# Side-chain swaps in a minibinder against a Nitrososphaerota ferritin

The binder covered a patch near the C-terminus of ferritin from Nitrososphaerota, where two helical segments and the short loop between them present aliphatic side chains among lysines and acidic residues. All structures and binding outcomes described here came from a computational model, and none was measured experimentally.

Target sequence: MKISEEISKLLHEQIAIEANASNYYLSVASWCKVNGYDGAACFFRGHSSEERQHMLKIIQYLNELRIHATIPQIAAPPQDMQSLEQVCRAALESEKNVTKSIDRIINTAQKENDHRTSTFLEWFVKEQVEEEDLFESVLQKFDVIGRDKLALHEIDKILDKLKDDKNA

Starting minibinder (83 residues): GISPAEQAALDALFDAYSDVVEELLDIALGPDANTPAGRARLAALLAELQRTIDAIKQFPSVDPEDGDLMDDIYRKIKDPVNQ

The nonpolar part of the target patch comprised V144, I145, L150, A151 and I158, and the polar part Q140, K141, D148, K149, E154, K157 and K161. The binder lay against it with helices 1 and 3. Each design made one swap in the parent, meaning the best design up to that point.

## 1. E22A

E22A, in binder helix 1, was predicted to strengthen binding. The glutamate had rested against target I158 and K161 and formed a salt bridge with the lysine, whereas alanine kept only the contact with I158. A small, nonpolar, helix-favoring residue may suit the spot beside that isoleucine better than a carboxylate, which is costly to shield from water. The swap was carried forward.

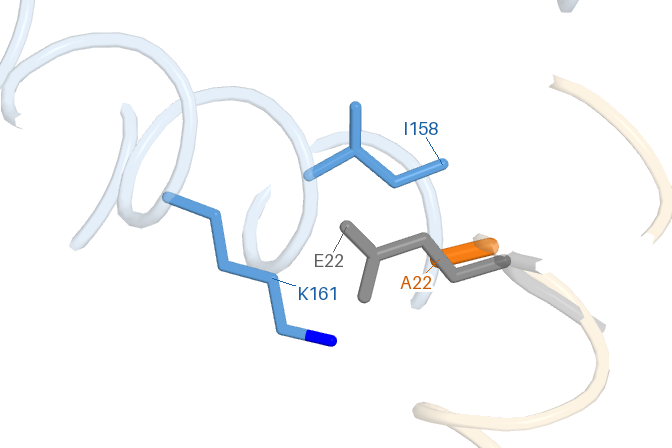
E22A beside target I158 and K161, with the old side chain in gray, the new one in orange and target residues in blue. Here and below, any dashes link polar atoms that lie close in one sampled model; the text follows the consensus of the predictions, so the two can differ.

## 2. L69Q

On the E22A parent, L69Q greatly weakened predicted binding. The helix 3 leucine had lain against target D148, K149 and L150, but glutamine found no lasting contact, and the binder shifted. Binder F14, V21 and L24 now met target L150, I145 and V144, respectively, while the D15 salt bridge and S18 packing with target K157 were lost, as was the contact of A22 with target I158. The leucine appeared to help hold this parent in position.

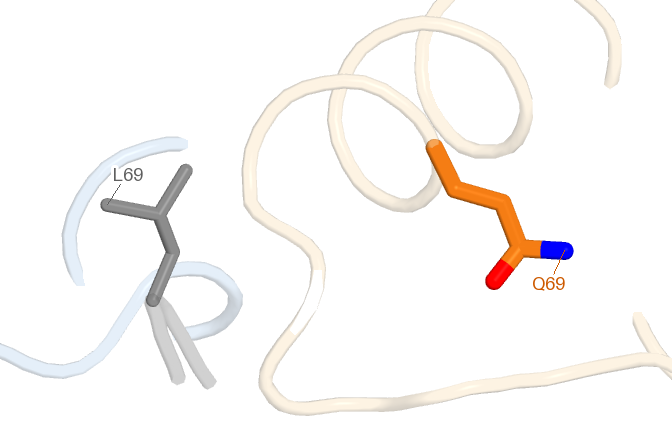
L69Q, with the old binder laid onto the new pose and no target residue close enough to be drawn.

## 3. P80R

The model predicted stronger binding for P80R. Proline, at the far end of binder helix 3, had made no consistent contact, whereas arginine reached target V144. The gain may have come from the aliphatic stretch of arginine covering the valine, from removing a proline from a helix, or from both. E22A/P80R became the parent.

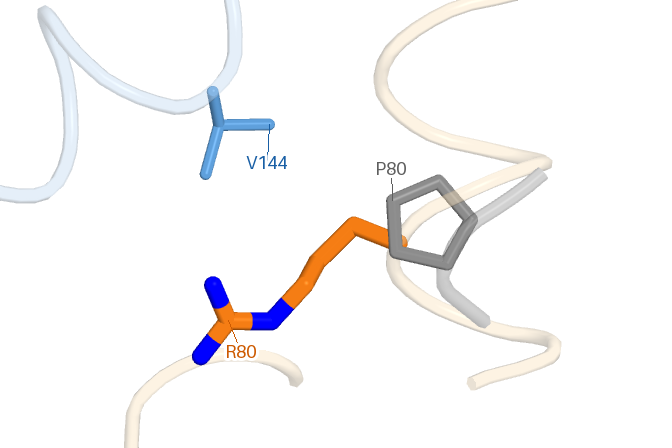
P80R shown with target V144.

## 4. D66Y

D66Y left predicted binding about the same. In helix 3, the aspartate's salt bridge with target K149 gave way to tyrosine packing against target L150. A charge pair seems to have been traded for a nonpolar contact of similar worth, and the swap was not kept.

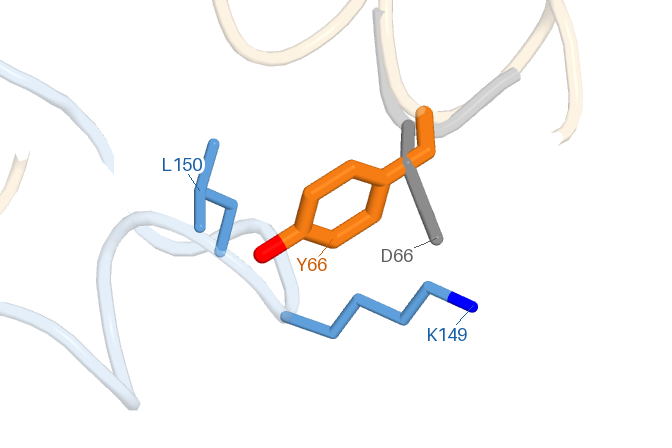
D66Y shown with target K149 and L150.

## 5. I73V

Shortening a helix 3 side chain with I73V was predicted to weaken binding. Isoleucine had nestled among target I145, L150 and A151, while valine only grazed I145. Although just one carbon smaller, valine probably lacked the reach to fill this nonpolar hollow. The parent retained I73.

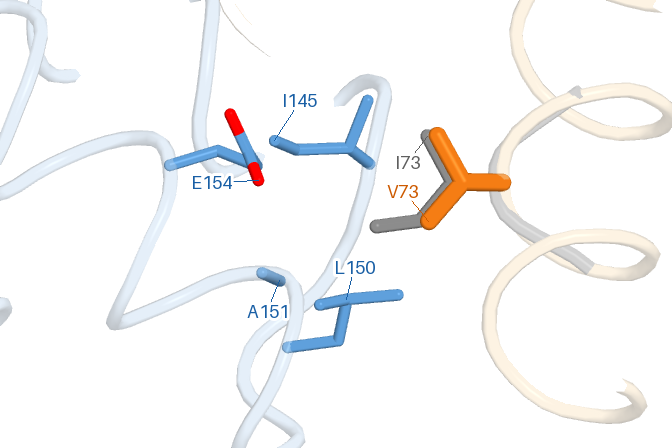
I73V shown with target I145, L150, A151 and E154.

## 6. Y17K

Predicted binding was essentially unchanged by Y17K. The helix 1 tyrosine had leaned on target L150 and E154, and lysine instead formed a salt bridge with E154. Binder A22 moved its contact from target I158 to K161, D15 lost its salt bridge with target K157, and I73 lost touch with target I145. The new charge pair may have offset these losses, but the swap was not adopted.

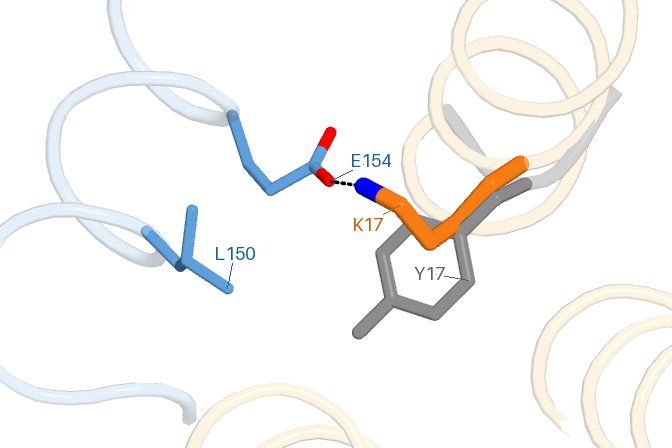
Y17K shown with target L150 and E154.

## 7. L69Q

Repeated on the E22A/P80R parent, L69Q made little difference to predicted binding. Glutamine gave up the leucine's contacts with target D148 and K149 but stayed against L150 and hydrogen-bonded to its backbone. The salt bridge between binder D66 and target K149 was lost.

This sequence differed from design 2 only by P80R, which suggests that the arginine steadied the binder enough to tolerate a polar residue at position 69. The cost of a swap can therefore depend on the rest of the binder. The parent kept its leucine.

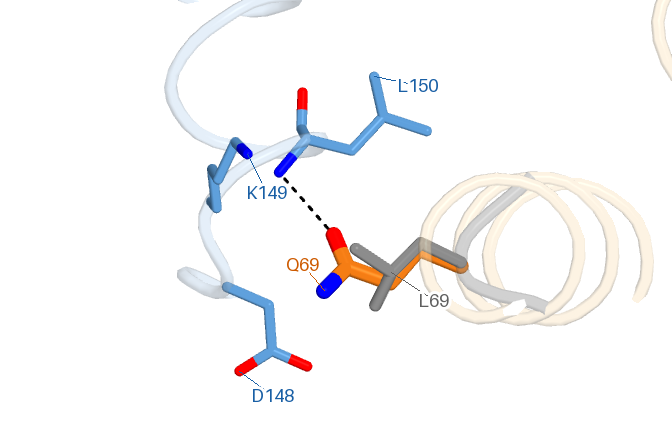
L69Q shown with target D148, K149 and L150.

## 8. D19T

D19T was predicted neither to strengthen nor to weaken binding appreciably. The helix 1 aspartate had paired with target K161, and threonine made no persistent contact. Exposed salt bridges often contribute little because water solvates the separated charges well, and that may have applied here. The parent stayed as it was.

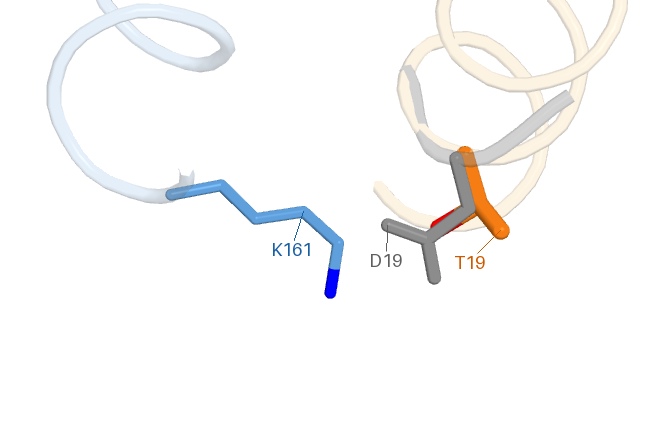
D19T shown with target K161.

## 9. L69S

With L69S, predicted binding stayed level with the parent. Serine touched target L150 but not D148 or K149, and binder D66 again lost its salt bridge with K149. Together with design 7, this implied that the leucine's broader packing was dispensable in this parent. The swap was not carried forward.

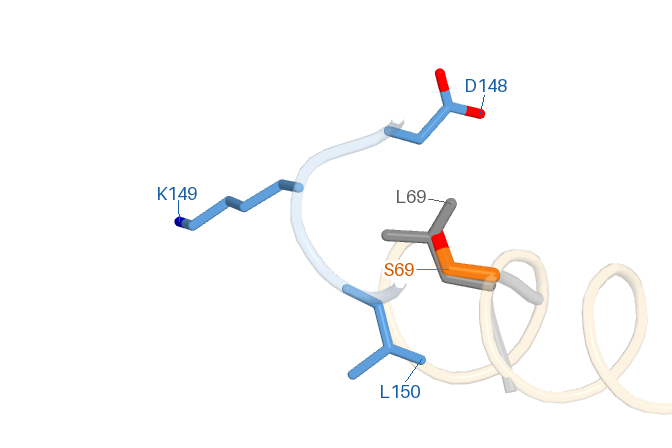
L69S shown with target D148, K149 and L150.

## 10. I77D

I77D was predicted to weaken binding severely. The helix 3 isoleucine had sat against target I145. With aspartate there, the model could not place the binder reliably, so no new contacts could be read. A plausible cause was the cost of bringing a negative charge up to a nonpolar side chain. The swap was discarded.

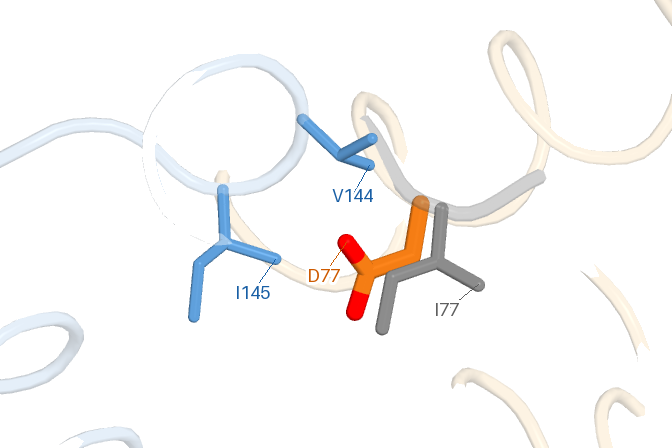
I77D, with the variant laid onto the parent's pose beside target V144 and I145.

## 11. L29A

A large loss of predicted binding followed from L29A. The helix 1 leucine had spanned target Q140, K141 and V144, whereas alanine merely brushed Q140. Leucine can cover both a valine and the methylene groups of neighboring polar residues, and a lone methyl group was probably too short to do so. L29 was retained.

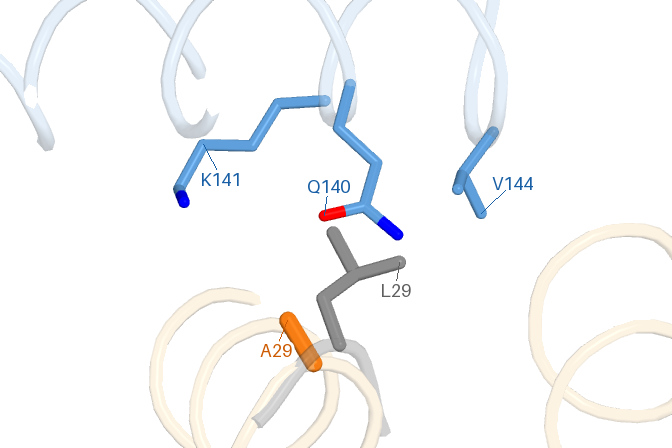
L29A shown with target Q140, K141 and V144.

## 12. M70L

M70L had no clear effect on predicted binding. Methionine and leucine both reached from helix 3 to target L150, so these similarly sized nonpolar residues appeared interchangeable here. The parent kept methionine.

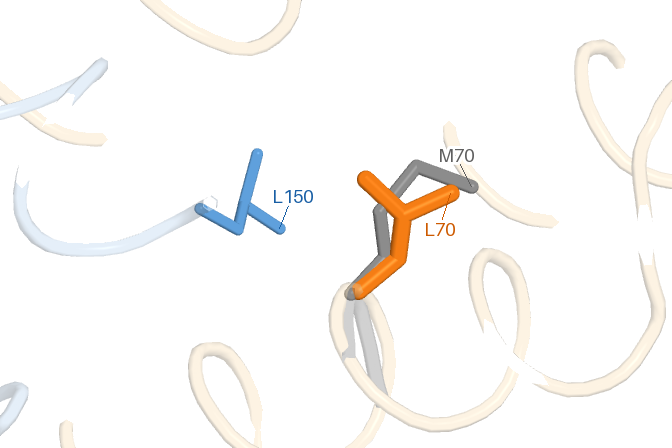
M70L shown with target L150.

## 13. I2L

Binding was predicted to hold steady after I2L. This position lay in a loop at the binder's N-terminus, and neither residue engaged the target in a sustained way, which fits the neutral result. The swap was not kept.

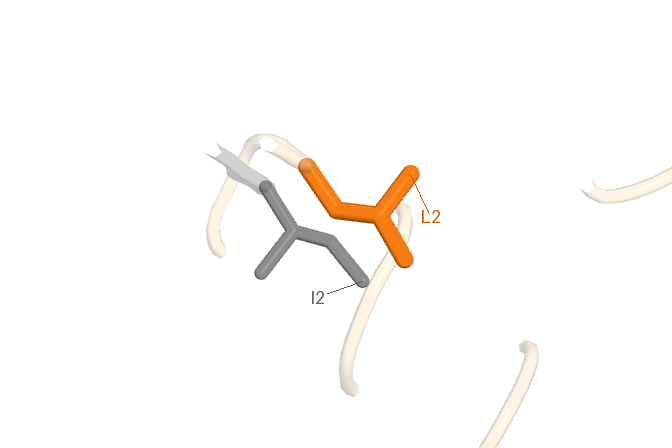
I2L, with no target residue near enough to be drawn.

## 14. I73W

Enlarging residue 73 with I73W sharply weakened predicted binding. Tryptophan kept the isoleucine's contacts with target I145, L150 and A151, extended to E154 and hydrogen-bonded to the I145 backbone. Binder V21 also gained a contact with target I145, and R80 a hydrogen bond to the backbone of target V144.

Along helix 1, however, Y17 parted from target L150, A22 parted from target I158, and D26 lost a salt bridge with target K141. The bulky ring may have disturbed the seating of that helix, at a cost that the added contacts did not repay. The swap was rejected.

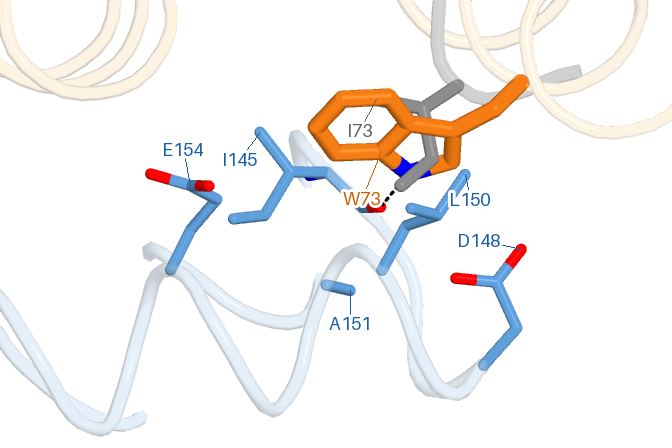
I73W, with the old binder laid onto the new pose beside target I145, D148, L150, A151 and E154.

## 15. L69V

For L69V, the prediction was weaker binding. Valine still met target D148 and L150 but no longer K149. Binder Y17 and M70 both lost contact with target L150, while D66 gained one with it and K76 reached target V144.

Since glutamine and serine had been tolerated in the same parent, lost size or hydrophobicity alone could not account for the result. Valine branches next to the backbone and is less comfortable in a helix than leucine, so its shape may have upset the packing around target L150. The parent was unchanged.

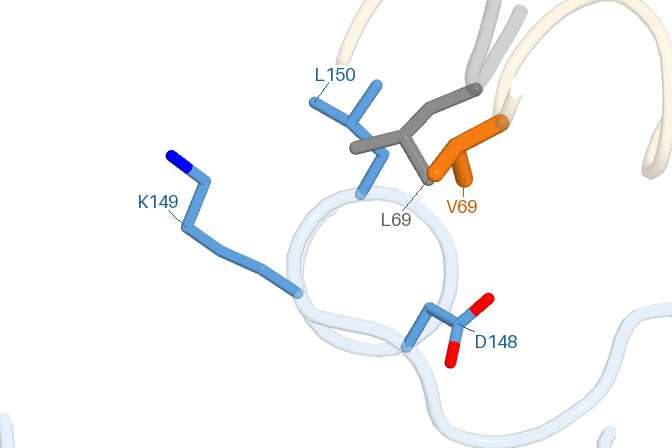
L69V shown with target D148, K149 and L150.

## 16. I73N

I73N was predicted to weaken binding. Asparagine remained against target I145 but lost L150 and A151, and a new salt bridge between binder K76 and target D148 did not make up the difference. The polar amide probably matched this nonpolar hollow poorly and, like valine, left part of it unfilled. The swap was not kept.

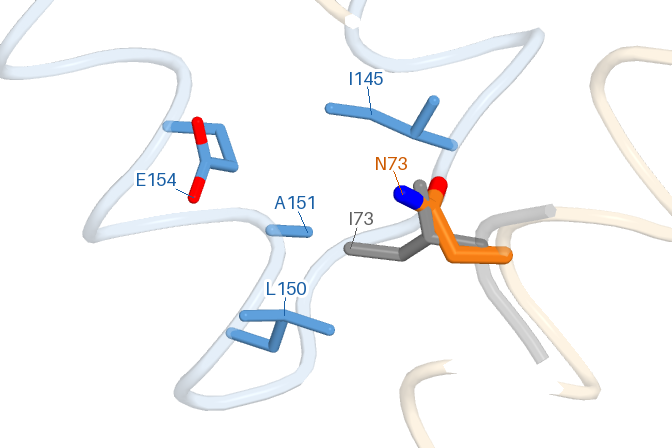
I73N shown with target I145, L150, A151 and E154.

## The resulting binder and its interface

The best design was E22A/P80R. It was predicted to bind more strongly than the starting design, and its interface was modelled with confidence.

Final sequence: GISPAEQAALDALFDAYSDVVAELLDIALGPDANTPAGRARLAALLAELQRTIDAIKQFPSVDPEDGDLMDDIYRKIKDRVNQ

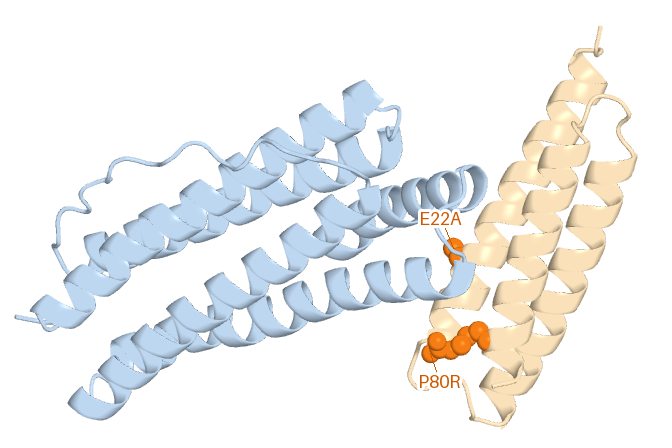
The whole final complex, with the target in pale blue, the binder in pale orange and the E22A/P80R side chains as orange spheres.

The predictions favored well-fitted aliphatic side chains over the target's V144, I145, L150 and A151. Binder position 73 did best with isoleucine, as smaller, larger and polar replacements all weakened predicted binding. Position 29 called for the reach of leucine over alanine, and position 77 for nonpolar isoleucine over aspartate, although each was probed with only one swap. Binder L25 also covered this surface but was never varied.

On either side of that core, the predictions favored alanine at binder position 22, beside target I158, and arginine at position 80, against target V144. Leucine was the safest choice at position 69, where glutamine was tolerated only with R80 present and serine was tolerated in that same background. Positions 17, 19, 66 and 70 each accepted the one replacement tried, and individual salt bridges from positions 19, 22 and 66 to target lysines appeared dispensable.

The changes to avoid, by these predictions, were trimming binder L29 or I73, placing a bulky ring or a polar amide at position 73, introducing a negative charge at position 77, and using valine at position 69.